The target is the DUF4250 domain-containing protein from Paracholeplasma, possibly only one domain of it, with the sequence MNITMDPILLISILNTKLRNEYPTLYDLCDDLDINQADLEHILGKNSYVYDEKLNQIKKGLKVKSTW

The binder is a 94-residue minibinder, and the starting design reads MSEEDEEEEIMELFELLKPIAEEIIKEGGSPEYEEYILIAVAFLANDYARGDVDNINVKTIREALDDLPDEEVDKNKDLFDKLIEEVKKVLKKQ

All structures here are computed, and every statement about binding is inferred from them; none has been measured.

In its modelled pose, the starting design lays its first two helices against the target. From helix 1, binder I10, M11 and F14 cover target I13, L9 and D6, while E3 pairs with K17 and K18 with D6. From helix 2, L38 rests on target I8, F43 and R50 lie along S12, N15 and T16, and N46 hydrogen-bonds to S12. The backbone of A42 also bonds to S12. E35 reaches target Y48 and K59, and a loop brings D66 and D67 to K58 and K59. The site is thus a greasy helical surface edged with charge. This design is the first reference, and each mutant below is compared with the best design so far.

## E7→R, L38→F and A42→L

The predicted affinity of the E7→R, L38→F, A42→L mutant for the target decreases, and the reference stays. In the reference, binder E7 lies loosely near target M1, I13 and K17, L38 covers I8, and the backbone of A42 bonds to S12. The mutant's predicted pose is too uncertain for its new contacts to be read. An arginine at position 7 would probably meet like charge at K17, but the three substitutions cannot be separated here.

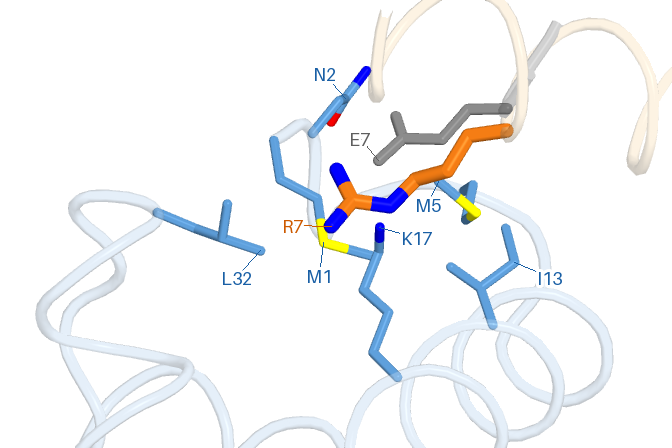
E7→R, with the mutant laid onto the earlier design's pose, near target M1, M5, I13 and K17; the old side chain is gray, the new one orange and the target blue. Throughout, dashed lines are the polar contacts of just the one model drawn; the discussion ignores those that don't recur across predictions.

## L38→F

It is L38→F alone whose consequences are reported here: binding is predicted to hold, and the reference is kept. Binder L38, on helix 2, lies against target I8, and F38 does the same. The likely reason is that both side chains are large and hydrophobic. The mutant also brings binder R50 near target K17, a pairing of like charges, with no clear predicted cost.

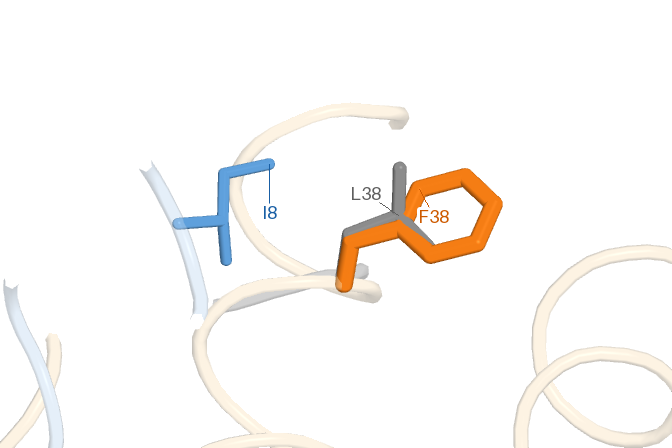
L38→F beside target I8.

## E3→R, M11→Q and A42→G

Introducing E3→R, M11→Q and A42→G into the binder increases its predicted affinity for the target, and all three are carried forward. On helix 1, E3 pairs with target K17, whereas R3 pairs with D31; both lie against L32. Q11 keeps the contact of M11 with L9. On helix 2, G42 loses the backbone hydrogen bond to S12, and L38 loses its hold on I8. The new charge pair with D31 may help, although the predicted gain belongs to the set.

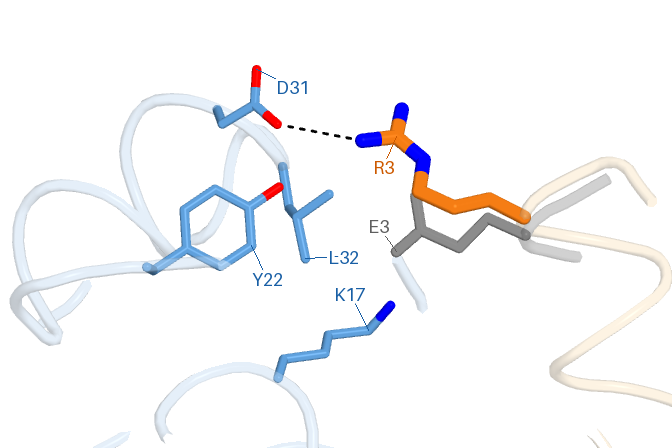
E3→R near target K17, Y22, D31 and L32.

## I10→L, F14→I and N55→D

Relative to the reference, the mutant carrying I10→L, F14→I and N55→D is predicted to bind far worse, and none of the three is kept. Binder I10 covers target I13, and F14 covers I8 and L9; N55, in a loop, has no steady contact with the target. The mutant yields no dependable pose. Isoleucine at position 14 lacks the aromatic ring of phenylalanine, which may matter, but the change at position 10 could contribute as well.

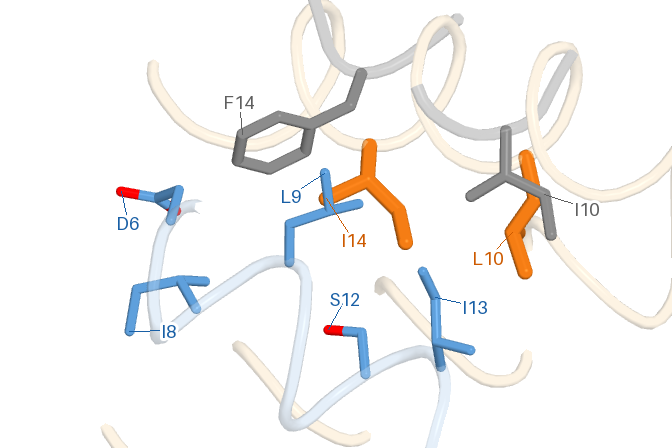
F14→I and I10→L near target D6, I8, L9, S12 and I13.

## V41→A, F43→T and N46→T

The predicted affinity of the V41→A, F43→T, N46→T mutant for the target increases, and it becomes the reference. All three residues are on helix 2. Position 41 has no steady target contact before or after. F43 leans on target N15, while T43 only grazes S12, T16 and R19. T46 gives up N46's hydrogen bond to S12 but stays against I13 and T16.

Elsewhere, binder E6 gains a salt bridge with K17, E7 reaches M5 and I10 reaches L9, while F14 and I39 lose contact with I8, and I39 also leaves Y48. The new charge pair at K17 is one plausible contributor to a mixed exchange.

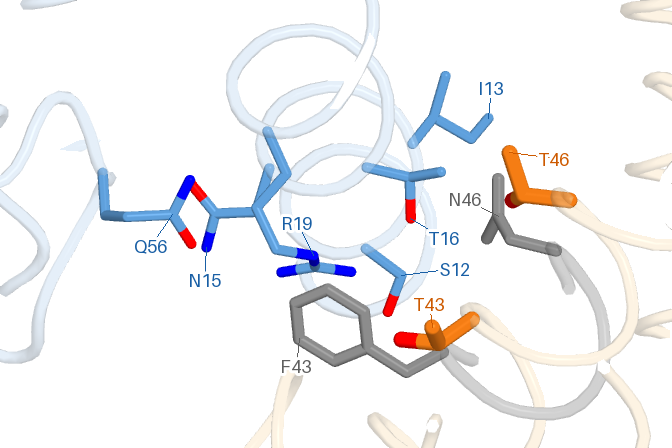
N46→T and F43→T near target S12, I13, N15, T16 and R19.

## E7→I and F14→Y

It is the pair E7→I and F14→Y whose consequences are reported here: binding is predicted to hold, and the reference is unchanged. Binder E7 hydrogen-bonds to the backbone of target N2 and touches M5; I7 instead covers M1 and I13. Y14 keeps F14's contacts with D6 and L9 and adds a hydrogen bond to D6, while I10 loses L9. Polar and hydrophobic gains and losses may simply offset one another.

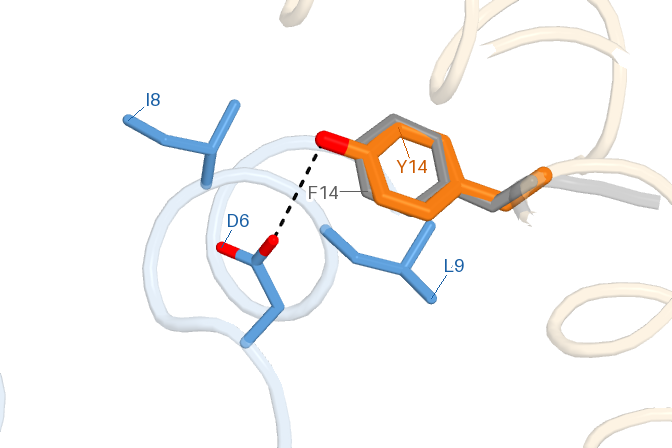
F14→Y beside target D6, I8 and L9.

## E7→I, I39→L and D66→A

Introducing E7→I, I39→L and D66→A into the binder leaves its predicted affinity for the target unchanged, and none is carried forward. I7 again trades target N2 and M5 for M1 and I13. On helix 2, L39 adds contacts with I8, I11 and Y48 while its backbone keeps the hydrogen bond to S12. In the loop, A66 loses the salt bridge of D66 with K58, and R50 loses contact with E21. The added hydrophobic contact at position 39 may offset the lost charge pair.

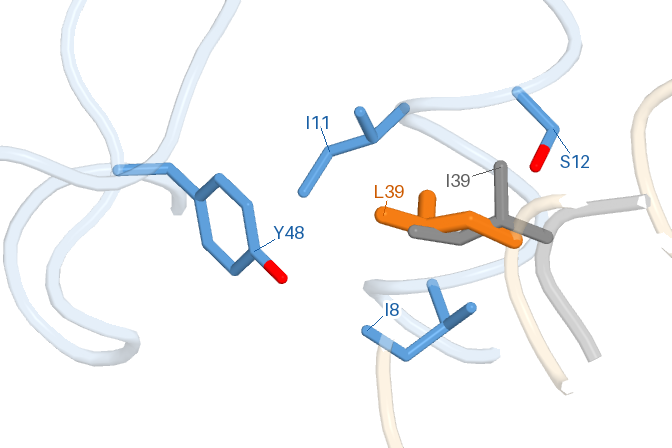
I39→L near target I8, I11, S12 and Y48.

## I39→L and L91→I

Relative to the reference, the mutant carrying I39→L and L91→I is predicted to bind better, and both substitutions are retained. Binder I39 touches the target only through its backbone bond to S12; L39 keeps that bond and also covers I8 and I11. Position 91, on helix 4, has no steady target contact in either design. The extra hydrophobic contact at position 39 is the likelier source of the predicted gain, though L91→I is not tested alone.

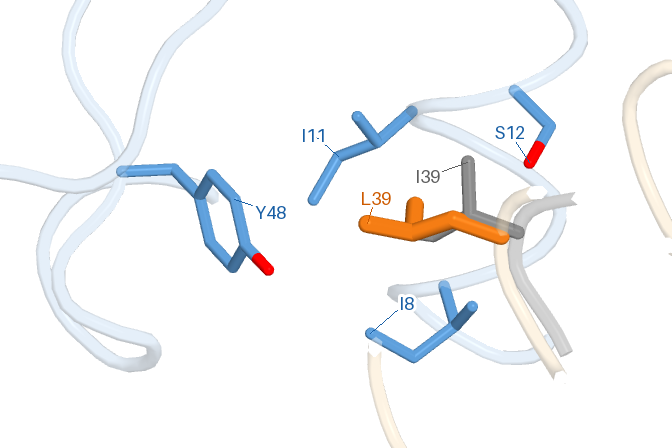
I39→L near target I8, I11, S12 and Y48.

## I56→N

The predicted affinity of the I56→N mutant for the target decreases sharply, and I56 is retained. This loop residue has no steady contact with the target as isoleucine or as asparagine. The mutant does lose two contacts on helix 1, the salt bridge of E6 with target K17 and the packing of E7 against M5. Why a change at position 56 should cost so much is not evident from the interface.

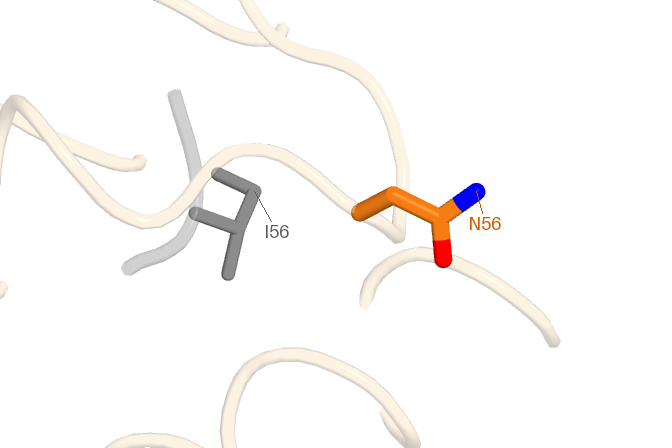
I56→N, with the old binder laid onto the new pose; no target residue is close enough to be drawn.

## F14→M, K18→Y and G42→Q

It is the set F14→M, K18→Y and G42→Q whose consequences are reported here: binding is predicted to worsen greatly, and the reference stands. Binder F14 covers target D6 and L9, K18 forms a salt bridge with D6, and G42 lies lightly near L9 and S12. The mutant's placement on the target is unreliable, so its contacts are not interpreted. Tyrosine at position 18 cannot supply lysine's positive charge to D6, which is one possible cause among three substitutions.

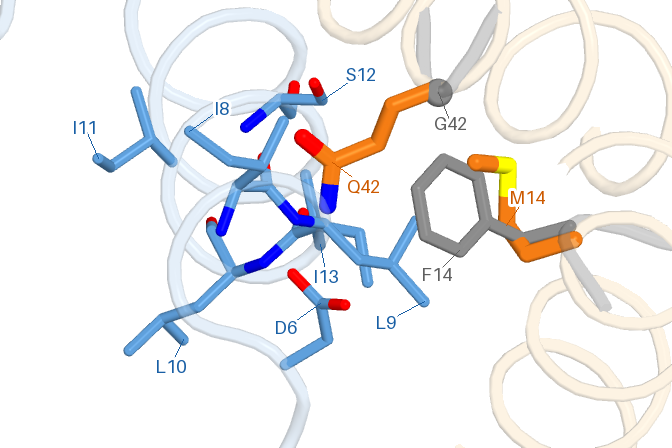
G42→Q and F14→M, with the mutant laid onto the earlier design's pose, near target D6, I8, L9 and S12.

## E7→D and G42→S

Introducing E7→D and G42→S into the binder greatly decreases its predicted affinity for the target, and neither is kept. D7 exchanges E7's contact with target M5 for a salt bridge with K17, while E6 loses its own bridge to K17. S42 gains contacts with I8 and L9 and a hydrogen bond to S12, and R3 gains one to Y22. Against this, L39 loses I11 and its backbone bond to S12. So many local gains sit poorly with so large a predicted loss, and the contacts do not resolve it.

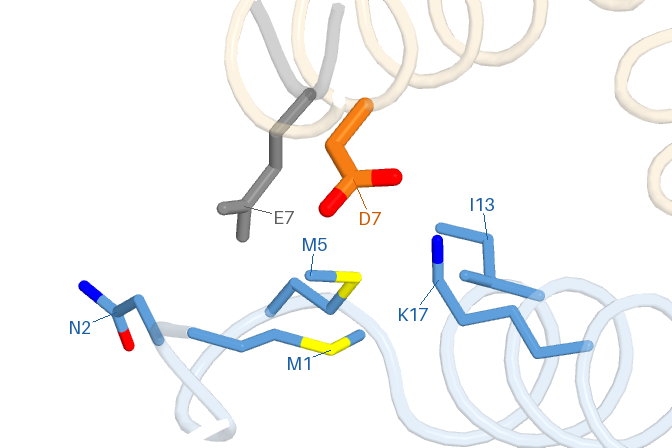
E7→D near target M1, N2, M5, I13 and K17.

## E35→Q, R50→F and E63→S

Relative to the reference, the mutant carrying E35→Q, R50→F and E63→S is predicted to bind far worse, and none of the three is adopted. Binder E35 lies against target I8 and Y48, hydrogen-bonds to Y48 and pairs with K59; Q35 is left with only faint contacts. F50 keeps T16 but loses N20 and the salt bridge with E21. S63 loses a slight contact with R19. E6, E7 and T46 also lose contacts with K17, M5 and I13 respectively. The loss of charge at positions 35 and 50 probably contributes, in proportions that remain unknown.

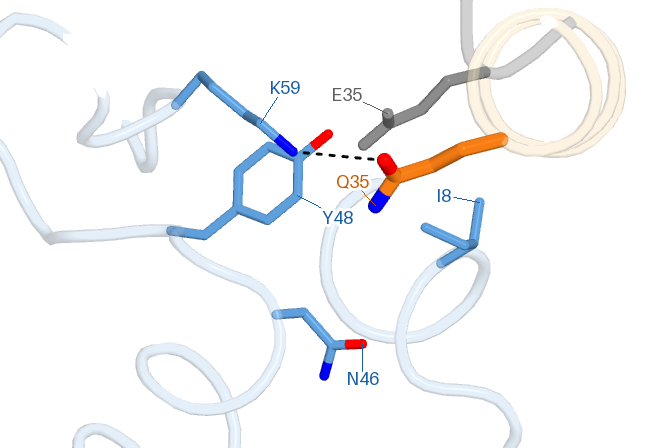
E35→Q near target I8, N46, Y48 and K59.

## F14→R and E35→N

The predicted affinity of the F14→R, E35→N mutant for the target decreases sharply, and the reference is unchanged. F14 covers target D6 and L9, and E35 holds Y48 and K59. No credible bound arrangement emerges for the mutant. Asparagine is neutral and cannot form E35's salt bridge with K59, a likely cost, although the arginine at position 14 may be equally responsible.

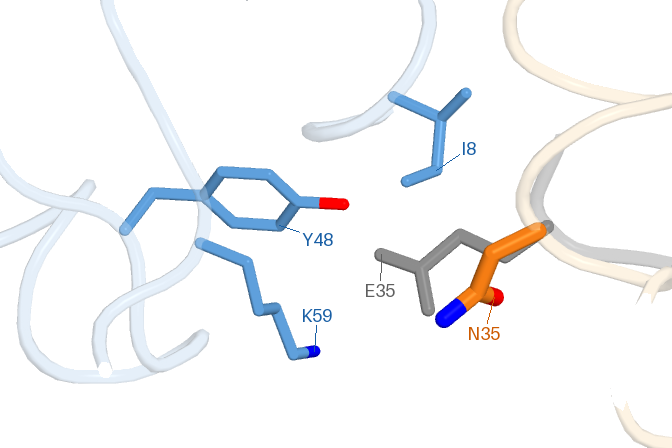
E35→N, with the mutant laid onto the earlier design's pose, near target I8, Y48 and K59.

## R3→Y, Q11→V and F14→K

It is the set R3→Y, Q11→V and F14→K whose consequences are reported here: binding is predicted to worsen greatly, and none is carried forward. Binder R3 pairs with target D31, bonds to its backbone and covers L32; Q11 and F14 both touch L9, and F14 also touches D6. The mutant's pose cannot be trusted. Lysine at position 14 replaces an aromatic ring with a flexible charged chain, a plausible but unisolated cause.

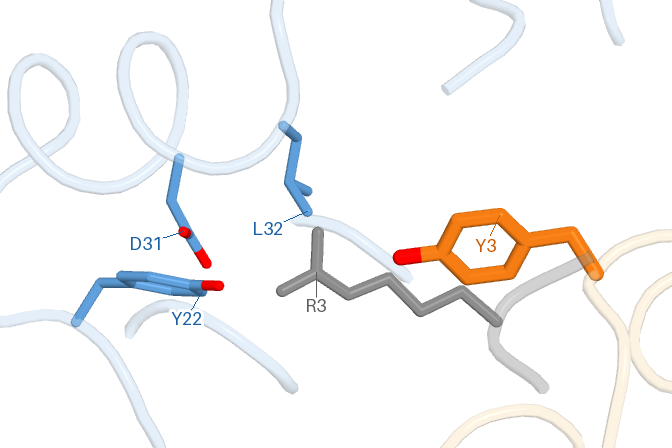
R3→Y, with the mutant laid onto the earlier design's pose, near target Y22, D31 and L32.

## R3→E, E7→I and Q11→M

Introducing R3→E, E7→I and Q11→M into the binder leaves its predicted affinity for the target about the same, and the reference remains. E3 gives up target D31 and L32 and pairs with K17. I7 moves from M5 to M1, and M11 stays on L9 as Q11 does. Binder R50 now lies near K17, like charge beside like. One charge pair replacing another at position 3 may explain the near balance.

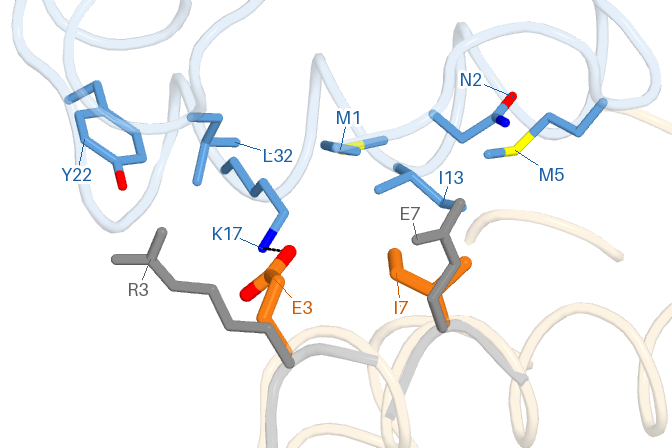
R3→E and E7→I near target M1, M5, I13, K17 and L32.

## F14→Y and K92→A

Relative to the reference, the mutant carrying F14→Y and K92→A is predicted to bind better, and both substitutions are carried forward. Y14 keeps F14's contacts with target D6 and L9, consistent with a need for an aromatic ring. Position 92, on helix 4, has no steady target contact before or after. The contacts listed at both positions are unchanged, so they do not explain the predicted gain or assign it to either substitution.

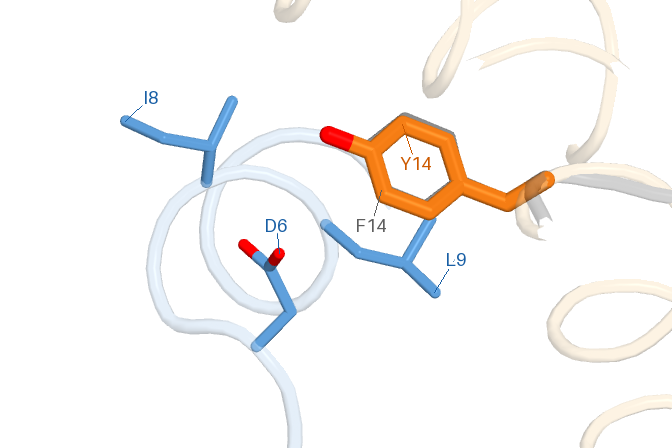
F14→Y beside target D6, I8 and L9.

## E63→I

The predicted affinity of the E63→I mutant for the target increases, and I63 joins the reference. Binder E63, on helix 3, only skims target R19, whereas I63 lies firmly against it. Binder E7 also regains its hydrogen bond to the backbone of N2. As the only substitution, E63→I accounts for the predicted gain, probably through hydrophobic contact with the longer part of the arginine side chain.

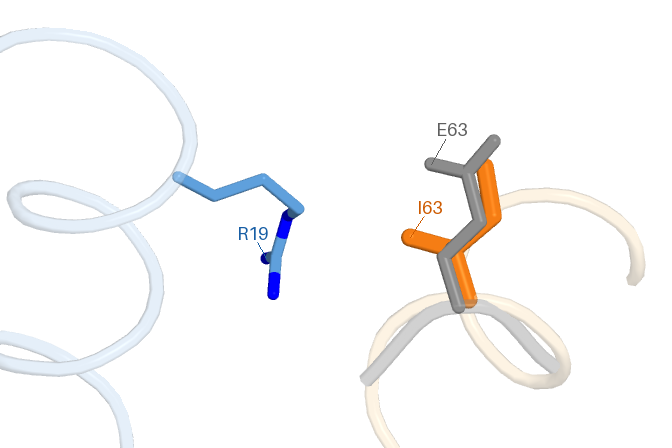
E63→I beside target R19.

## The final design and what the target favors

The last reference is the overall best, predicted to bind far better than the starting design: MSREDEEEEIQELYELLKPIAEEIIKEGGSPEYEEYILLAAGTLATDYARGDVDNINVKTIRIALDDLPDEEVDKNKDLFDKLIEEVKKVIAKQ

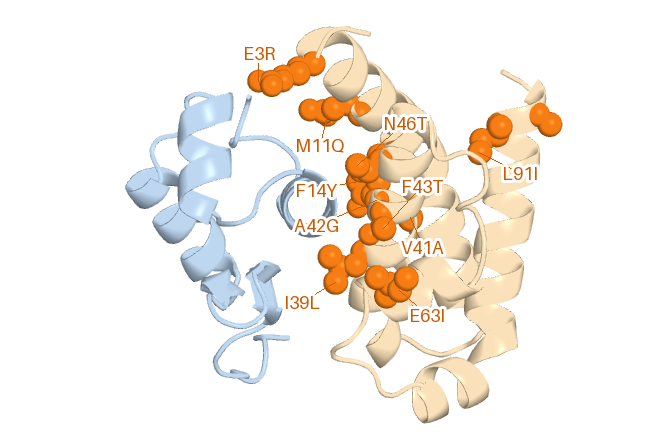
The whole final complex, with the target in pale blue, the binder in pale orange and the side chains that differ from the start as orange spheres.

The predictions favor a binder that covers the target's greasy helical surface and answers the charges around it. At the center, binder position 14 favors an aromatic residue over target D6 and L9: phenylalanine and tyrosine both serve, while isoleucine, methionine, arginine and lysine appear only in mutants predicted to be far worse, always with other substitutions. Position 39 suits leucine, which reaches I8 and I11. Isoleucine at position 10 covers L9 and I13, and threonine at position 46 lies against I13 and T16. Position 38 accepts leucine or phenylalanine, and position 11 accepts methionine or glutamine.

Around this core, charge should be opposite to the target's. K18 faces D6, E35 faces K59 and R50 faces E21; neutral replacements at these positions occur only in combinations predicted to be far worse, so their individual costs remain uncertain. E6 pairs with K17, and D66 and D67 pair with K58, although losing the charge at position 66 is tolerated in one combination. Position 3 can carry arginine toward D31 or glutamate toward K17. Position 7 tolerates glutamate or isoleucine, while arginine and aspartate there appear only in weaker predicted mutants.

Position 63 gives the clearest predicted gain, with isoleucine against R19. Position 42 is best left as glycine, since leucine, glutamine and serine all occur in sets predicted to be worse. Finally, I56 should be kept: it touches nothing on the target, yet its replacement by asparagine alone carries a large predicted cost. A residue away from the interface is therefore not necessarily free to change.